The target was a bacterial nucleoside 2-deoxyribosyltransferase.

Target sequence: MKIYLAGPLFSDSERAWLAGMKRQMEYISPDITVIWPYDLIPRDHPEAHDRRKIFELCRSHLDEVDVLVCVLDGPQVDDGTAWEIGYFYSKYANRLPVIGIRTDFRSAGETEHSVVNAMIECSCSKIVHSSNELLTALAHLSLA

Starting nanobody, numbered sequentially rather than by an antibody scheme: EVQLVESGGGLVQAGGSLRLSCVASGITINDEGYAWYRQPPGNERDWVATIVFETLIYADSVKGRFTVSRDNAKNTLYLQMNSLEPEDTATYYCWDREENIWGQGTLVTVSS

Structure prediction before any mutation:
């Protein structure tokens, strides 16, 4: 099972947390592969600064995965993550899951009744609130 | 040589209990990812349980009956199997994610 891991990559803490999450997801089963955009091009490679190449590589991998996992933490969802959700939802949400994870206790929705923006919230098949809930959901998708 | 060796399998009556052990050699059991799988006779290998850091994850068919744990001092993973049923009959394997290695398996037979 191929998983695309979408999330913000701007701070050391964001990158460290996503790297740990990728490892935990891969530890569920030998048949799980996690595509994480940060890993796709080495940081010292000339292509790491080619915005068109980065875009094309990420988009092509979104067409090849079985599950989109997206981090929804922050005062608002990361714009790159939101684009990836919209792309994947429009093409695949009728048959492939979009799993959001929000560990942030702060609300980022437009109303008192929403966790995040409605376009993002309604694009997710499921929203989980911990690493344990995420790993459990993925195990049941991969191994059931 | 890096090896995982399962033990503790055997014949048990339905409703009984067994504790399986997986002893690692050539590597040290740590806080990373390990799993138990089982292969029923004539079937493919099925996932049973995973331990990743502090997270314990179980297949629905064994949840509440089986418990996975590790003892880092003994370099050993455990699978405690309670309330055993005939459908639990299988060869049980442990798996190390980092090394991508499997044990040789231990047979569990549950009679009705």
């Amino acid at each position: 099972m191929k998983i695309y891991l979408a999330g913000p990559l701007f701070s050391d803490s964001e990158r460290a947390w996503l790297a740990g999450m990728k490892r935990q997801m891969e530890y569920i089963s030998p048949d799980i592969t996690v595509i994480w955009p940060y890993d796709l091009i080495p940081r010292d490679h000339p292509e790491a600064h080619d915005r068109r190449k980065i875009f094309e590589l990420c988009r092509s991998h979104l067409d090849e995965v079985d599950v989109l996992v997206c981090v929804l933490d922050g005062p608002q969802v990361d714009d790159g993550t939101a684009w990836e959700i919209g792309y994947f939802y429009s093409k695949y949400a009728n048959r492939l899951p979009v799993i959001g994870i929000r560990t942030d206790f702060r609300s980022a929705g437009e109303t008192e009744h929403s966790v995040v923006n409605a376009m993002i919230e309604c694009s997710c098949s499921k929203i989980v609130h911990s690493s344990n809930e995420l790993l459990t959901a993925l195990a049941h998708l991969s191994l059931a | 040589e890096v090896q995982l060796v399962e033990s503790g399998g055997g014949l048990v009556q339905a409703g009984g209990s067994l504790r399986l052990s997986c002893v690692a050699s050539g590597i040290t059991i740590n806080d990373e990812g390990y799993a138990w799988y089982r292969q029923p006779p004539g079937n493919e290998r099925d996932w049973v349980a995973t331990i990743v850091f502090e997270t314990l994850i179980y297949a629905d068919s064994v949840k509440g009956r089986f418990t996975v744990s590790r003892d880092n001092a003994k370099n050993t993973l455990y699978l405690q199997m309670n309330s055993l049923e005939p459908e639990d009959t299988a060869t049980y394997y442990c798996w190390d994610r980092e090394e991508n290695i499997w044990g040789q398996g231990t047979l569990v037979t549950v009679s009705s």

Every structure here was predicted and every effect judged from a computed interface score, so nothing was measured.

## Design 1: L56W+Y58F

L56W+Y58F was predicted to be deleterious relative to the starting nanobody, which remained the template. In the binder's CDR2, L56 had only grazed target N132, and Y58 target H140. The variant could not be placed reliably, so the effects of adding an indole and removing a hydroxyl could not be traced.

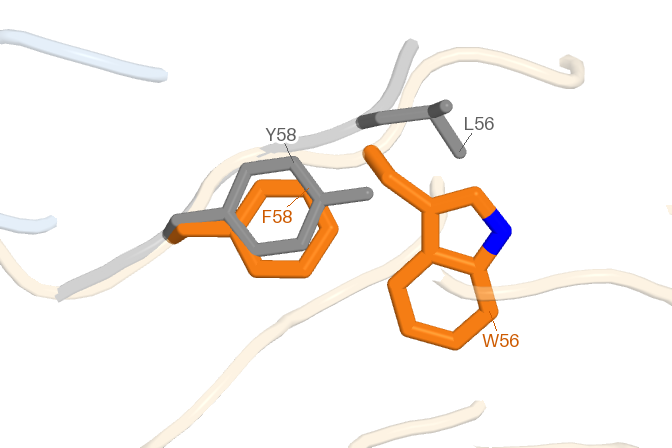
L56W+Y58F on the template's pose, with old side chains gray, new ones orange and no target residue (otherwise blue) near enough to draw. Only one of the repeated predictions is pictured each time, with dashes for its possible hydrogen bonds; the text follows the consensus of the predictions, so the two can differ.

## Design 2: L56Y+Y58L

L56Y+Y58L was computed to be favorable and became the template. Y56 made no consistent contact, but L58 hydrogen-bonded through its backbone to target H140, which also met binder W47. Binder F53 reached target R23, while binder E32 and T50 lost hydrogen bonds to target Y27 and I28. Since the new bond used the backbone, any benefit from leucine was probably indirect.

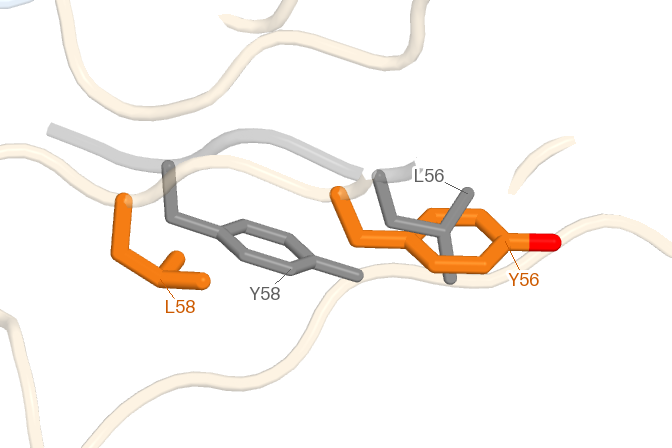
L56Y+Y58L, with no target residue close enough to show.

## Design 3: G33M+R97Y

With G33M+R97Y, computed binding went down and the template was kept. In CDR1, G33 had just brushed target Y27, whereas methionine lay against target Q24, Y27 and I28. In CDR3, R97 had hydrogen-bonded to the target's E26 backbone and rested on Y27, S29 and P30; tyrosine retained only Y27. The binder docked differently, suggesting that the original arrangement could not accommodate this pair.

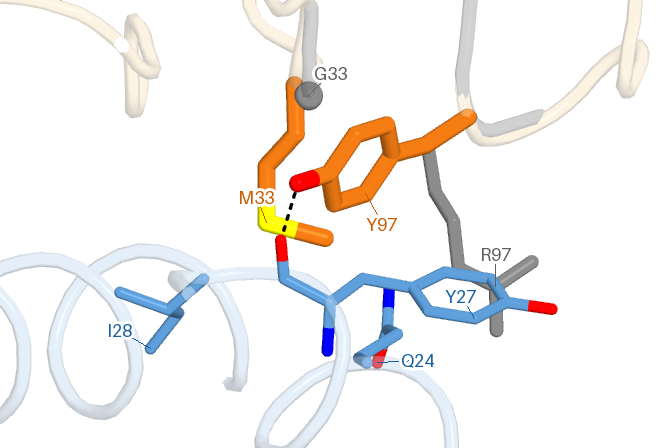
G33M+R97Y near target Q24, Y27 and I28, with the old binder laid onto the new pose.

## Design 4: F53R+I57M

F53R+I57M was far inferior by the score and was dropped. In CDR2, F53 had covered target R23 and Q24, and I57 had sat against target L135, T136 and A139. No trustworthy pose emerged. Arginine might have been repelled by target R23, and flexible methionine might have fitted less snugly than branched isoleucine.

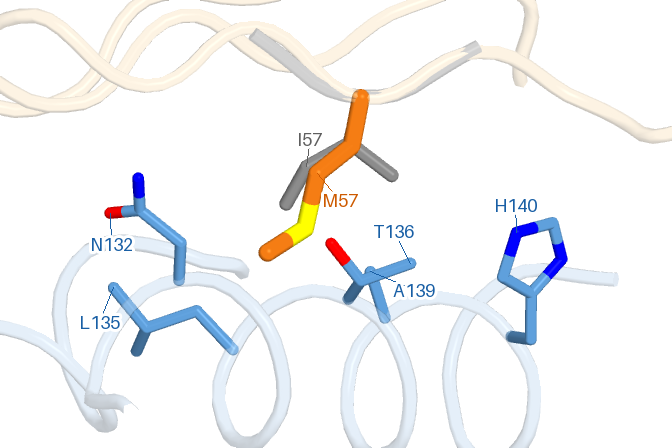
I57M on the template's pose, beside target N132, L135, T136, A139 and H140.

## Design 5: F53L+R97K

F53L+R97K was predicted to be strongly deleterious, leaving the template unchanged. Although both substitutions were conservative, the binder's position became uncertain. Leucine lacked the flat ring that had lain on target R23 and Q24, and lysine kept the charge but not the guanidinium group of the residue that had bonded to target E26. Either loss could have mattered.

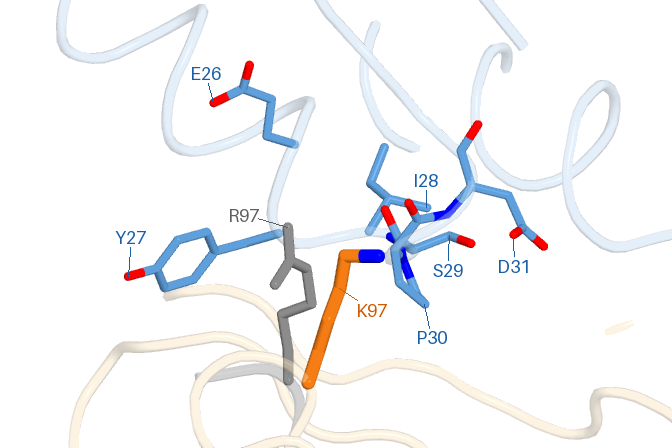
R97K on the template's pose, alongside target E26 through D31.

## Design 6: T55V+R97N

T55V+R97N was predicted to be neutral and was not adopted. In CDR2, valine occupied threonine's place against target N132 and L135, consistent with their similar shapes. N97 gave up target S29 and P30 but hydrogen-bonded to the backbones of target E26 and Y27. Binder E98 lost its hydrogen bond to target Y27, and binder F53 left target R23. Gains and losses may have balanced, and a positive charge at 97 appeared dispensable.

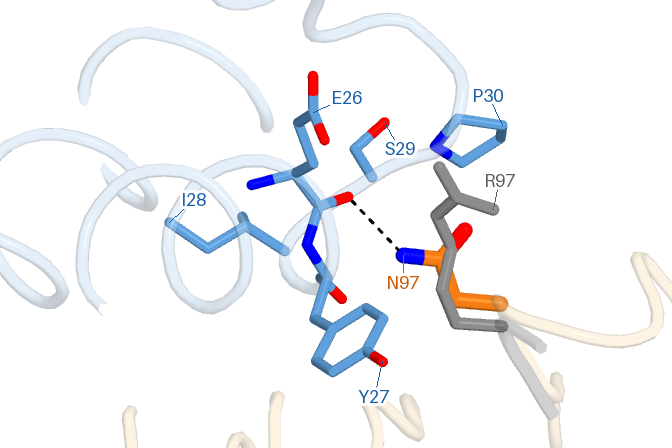
R97N beside target E26, Y27, I28, S29 and P30.

## Design 7: T50I+L58T

T50I+L58T was computed to be unfavorable, so the template stood. CDR2 residue T50 had only skimmed target I28 and L143, while isoleucine pressed against target Y27 and I28. T58, however, lacked the backbone bond to target H140. The pose shifted, separating binder W47, V52 and T55 from target H140, I28 and L135, respectively. The added hydrophobic contact apparently did not repay these losses.

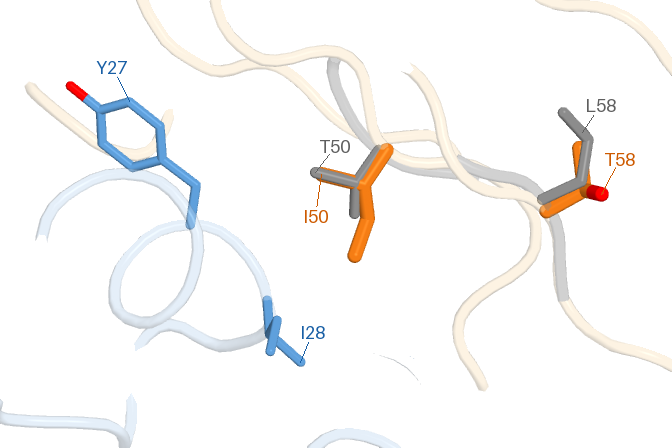
T50I+L58T near target Y27 and I28, with the old binder laid onto the new pose.

## Design 8: V52A+R97G

Computed binding went up sharply with V52A+R97G, which became the template. In CDR2, V52 had contacted target Q24, Y27 and I28; alanine relinquished I28 but added a backbone hydrogen bond to Q24. G97 shed arginine's contacts, keeping only a light touch on target Y27.

As the pose shifted, binder E32 regained its hydrogen bond to target Y27, and framework residue Y37 bonded to the target's I28 backbone. Binder W47 and L58 let go of target H140. Smaller side chains plausibly let the nanobody settle more closely around the helix bearing Q24 and Y27, though neither substitution was tested alone.

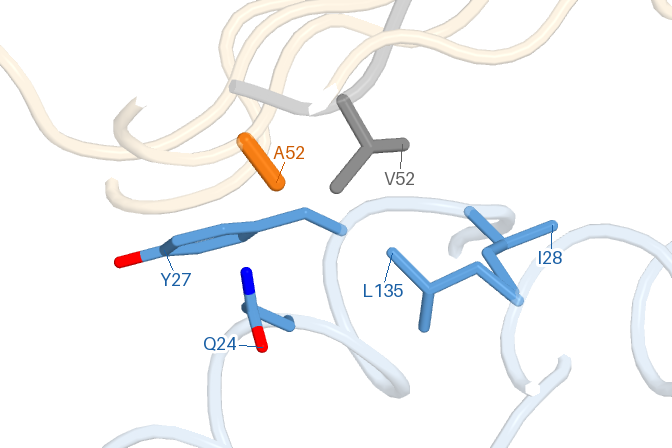
V52A among target Q24, Y27, I28 and L135.

## Design 9: E54D+L58Y

E54D+L58Y was superior by the score and was carried forward as the template. It shortened an acidic CDR2 side chain and restored the original tyrosine at 58. Neither position touched the target consistently before or after, and binder T50 lost its contact with target Y27. The contacts therefore did not explain the gain.

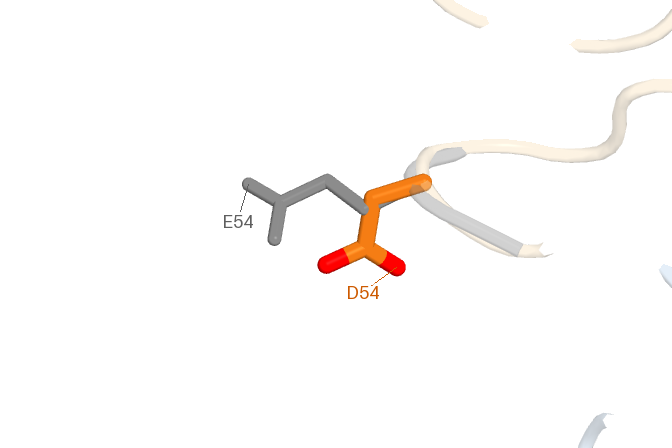
E54D, with no target residue within drawing range.

## Design 10: A35G+I57L

A35G+I57L proved highly unfavorable in the calculation and was set aside. Glycine removed CDR1 residue A35's faint contact with target Y27 and I28. Leucine preserved I57's contacts with target N132, L135 and T136, but not I28. Although binder W95 picked up that residue, binder E32 lost its salt bridge to target R23 and binder A52 detached from target Q24. Small changes in shape seemed to have disturbed polar contacts elsewhere.

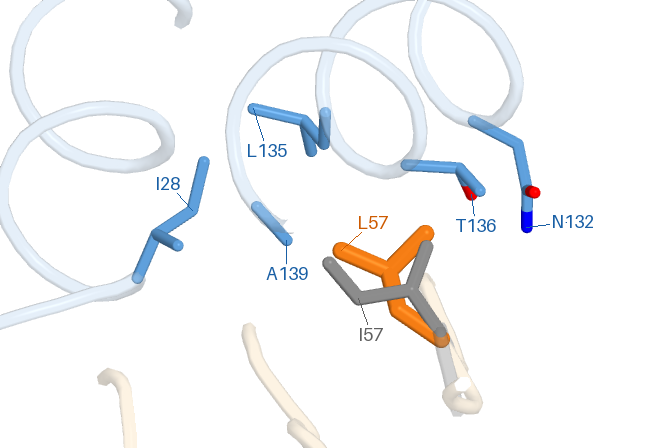
I57L near target I28, N132, L135, T136 and A139.

## Design 11: G97Y+E98N

G97Y+E98N sent computed binding steeply down and was not retained. Unlike glycine, Y97 hydrogen-bonded to target E26 and leaned on E26 and Y27. N98 lost the glutamate's contact with target Y27, binder E32 no longer lay against that ring, and binder A52 again parted from target Q24. Restoring bulk to CDR3 may have undone the close fit, although the change at 98 could also have been responsible.

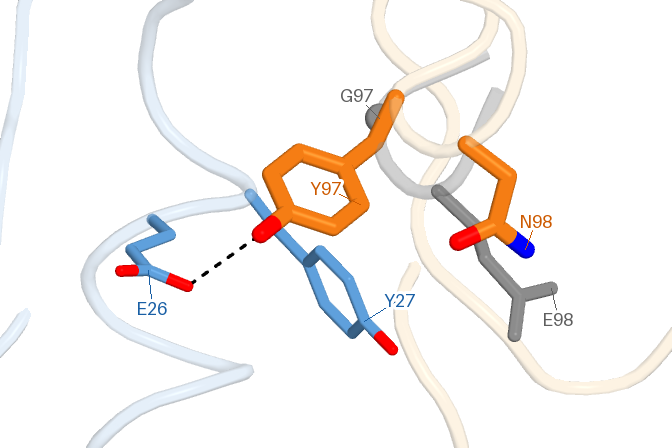
G97Y+E98N next to target E26 and Y27.

## Design 12: E32D+T55I

E32D+T55I was markedly inferior by the score, and the template stayed. In CDR1, the shorter aspartate kept the salt bridge to target R23 but lost the hydrogen bond to target Y27. T55 had by now been hydrogen-bonding to target Q24 and contacting S131, N132 and L135; isoleucine, with no hydroxyl, kept only L135. Binder A52 also lost target Q24 and Y27. Preserving charge and branching was apparently insufficient where reach and hydrogen bonding mattered.

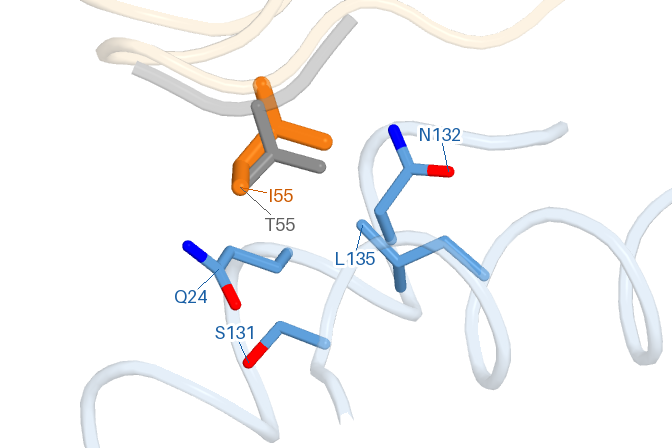
T55I beside target Q24, S131, N132 and L135.

## Design 13: A35F+T50L

A35F+T50L was predicted to be severely deleterious and was discarded. Both original residues had been just within reach of target Y27 and I28, and enlarging them left no dependable pose. Their light contacts may have marked a space too tight for two bulky groups.

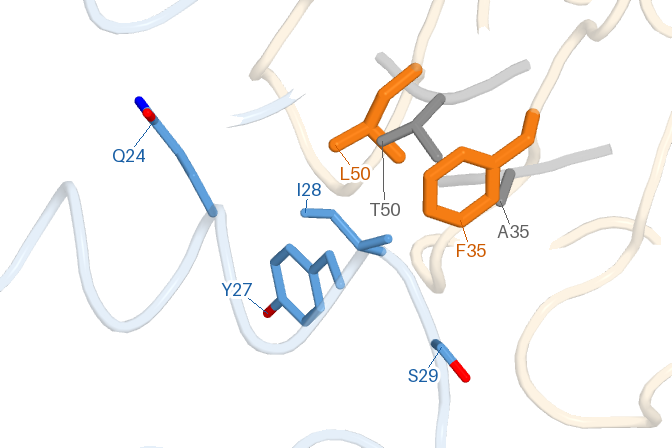
A35F+T50L near target Q24, Y27, I28 and S29.

## Design 14: G33N+N100D

For G33N+N100D, computed binding fell substantially, and the template held. Binder G33 had lightly touched target Y27, and CDR3 residue N100 target P30. In a different pose, N33 hydrogen-bonded to target N132 and T136 and contacted I28 and L135, while D100 formed a salt bridge with target R23. These bonds were chemically reasonable, but they belonged to a new arrangement and did not simply add to the old interface.

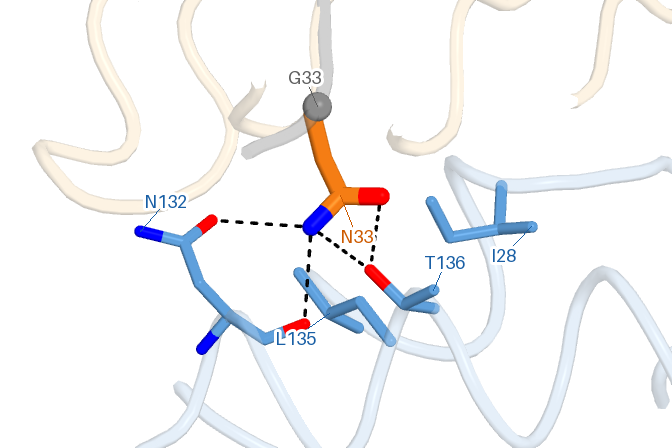
G33N near target I28, N132, L135 and T136, with the old binder laid onto the new pose.

## Design 15: E32F+G33Y

E32F+G33Y was computed to be very unfavorable and was not kept. No credible pose was found. Phenylalanine could supply neither E32's salt bridge to target R23 nor its hydrogen bond to target Y27, and tyrosine put a large ring where glycine had approached that same Y27. Lost polar bonds, crowding or both could have been the cause.

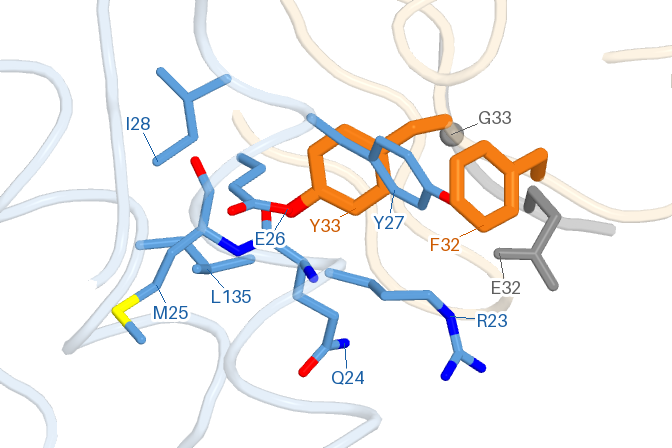
E32F+G33Y on the template's pose, facing target R23 through I28 and L135.

## Design 16: G33E+T55Y

G33E+T55Y was much inferior by the score and did not replace the template. Again the docking was unresolved. Glutamate added bulk and charge beside target Y27, while tyrosine was probably too long to mimic threonine's fit against target Q24, S131, N132 and L135.

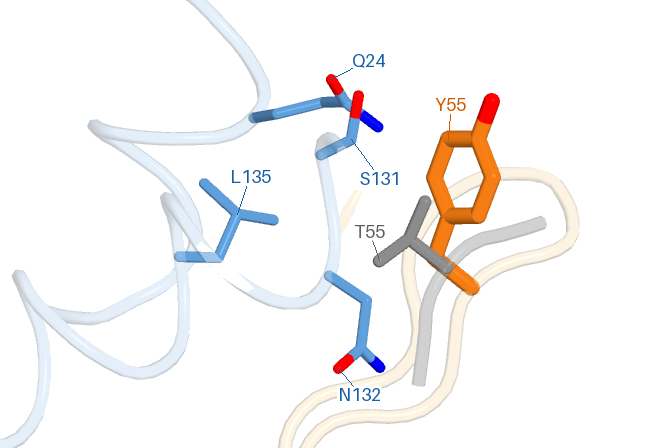
T55Y on the template's pose, among target Q24, S131, N132 and L135.

## The resulting nanobody

Design 9 was the best overall, with a confidently modelled interface and a large predicted improvement over the start. It carried V52A+E54D+L56Y+R97G, position 58 having returned to tyrosine.

Its sequence: EVQLVESGGGLVQAGGSLRLSCVASGITINDEGYAWYRQPPGNERDWVATIAFDTYIYADSVKGRFTVSRDNAKNTLYLQMNSLEPEDTATYYCWDGEENIWGQGTLVTVSS

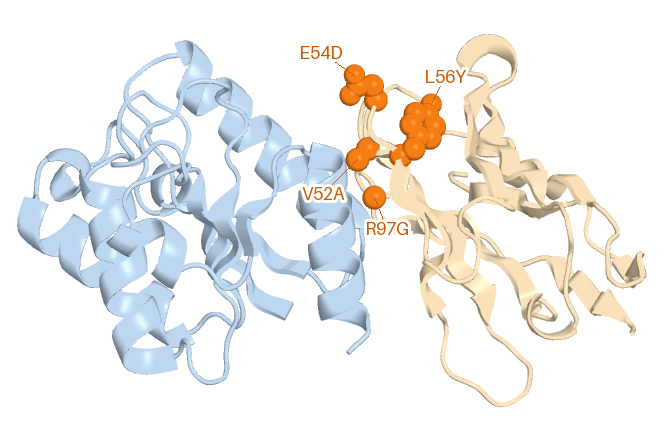
The whole final complex, with the target pale blue, the binder pale orange and side chains differing from the start as orange spheres.

## What the predictions favored

The predictions favored a close fit across two target helices and the S29–P30 loop. On the first helix, binder E32 offered an acid long enough to bond to both target R23 and Y27, while binder F53 laid an aromatic ring over target G20, R23 and Q24. Target Q24 took hydrogen bonds from the backbone of the small binder residue A52 and from the compact, polar T55. Binder E98 also rested against target Y27.

Toward the second helix, the branched hydrophobic binder residue I57 spanned target I28, N132, L135 and T136, and the backbone of binder Y56 bonded to target N132. The framework contributed too: W47 covered target A139 and L143, D60 bonded to target H140, and Y37 to the target's I28 backbone. The binder's W95 and W102 rings met target P30.

Because substitutions came in pairs, individual preferences remained inferences. The predictions nonetheless favored glycine at binder positions 33 and 97, alanine at 35 and 52, and threonine at 50 and 55. They argued against crowding target Y27 and I28, replacing binder E32, F53 or I57 even conservatively, and gaining local contacts at the expense of the bonds to target R23, Q24 and Y27.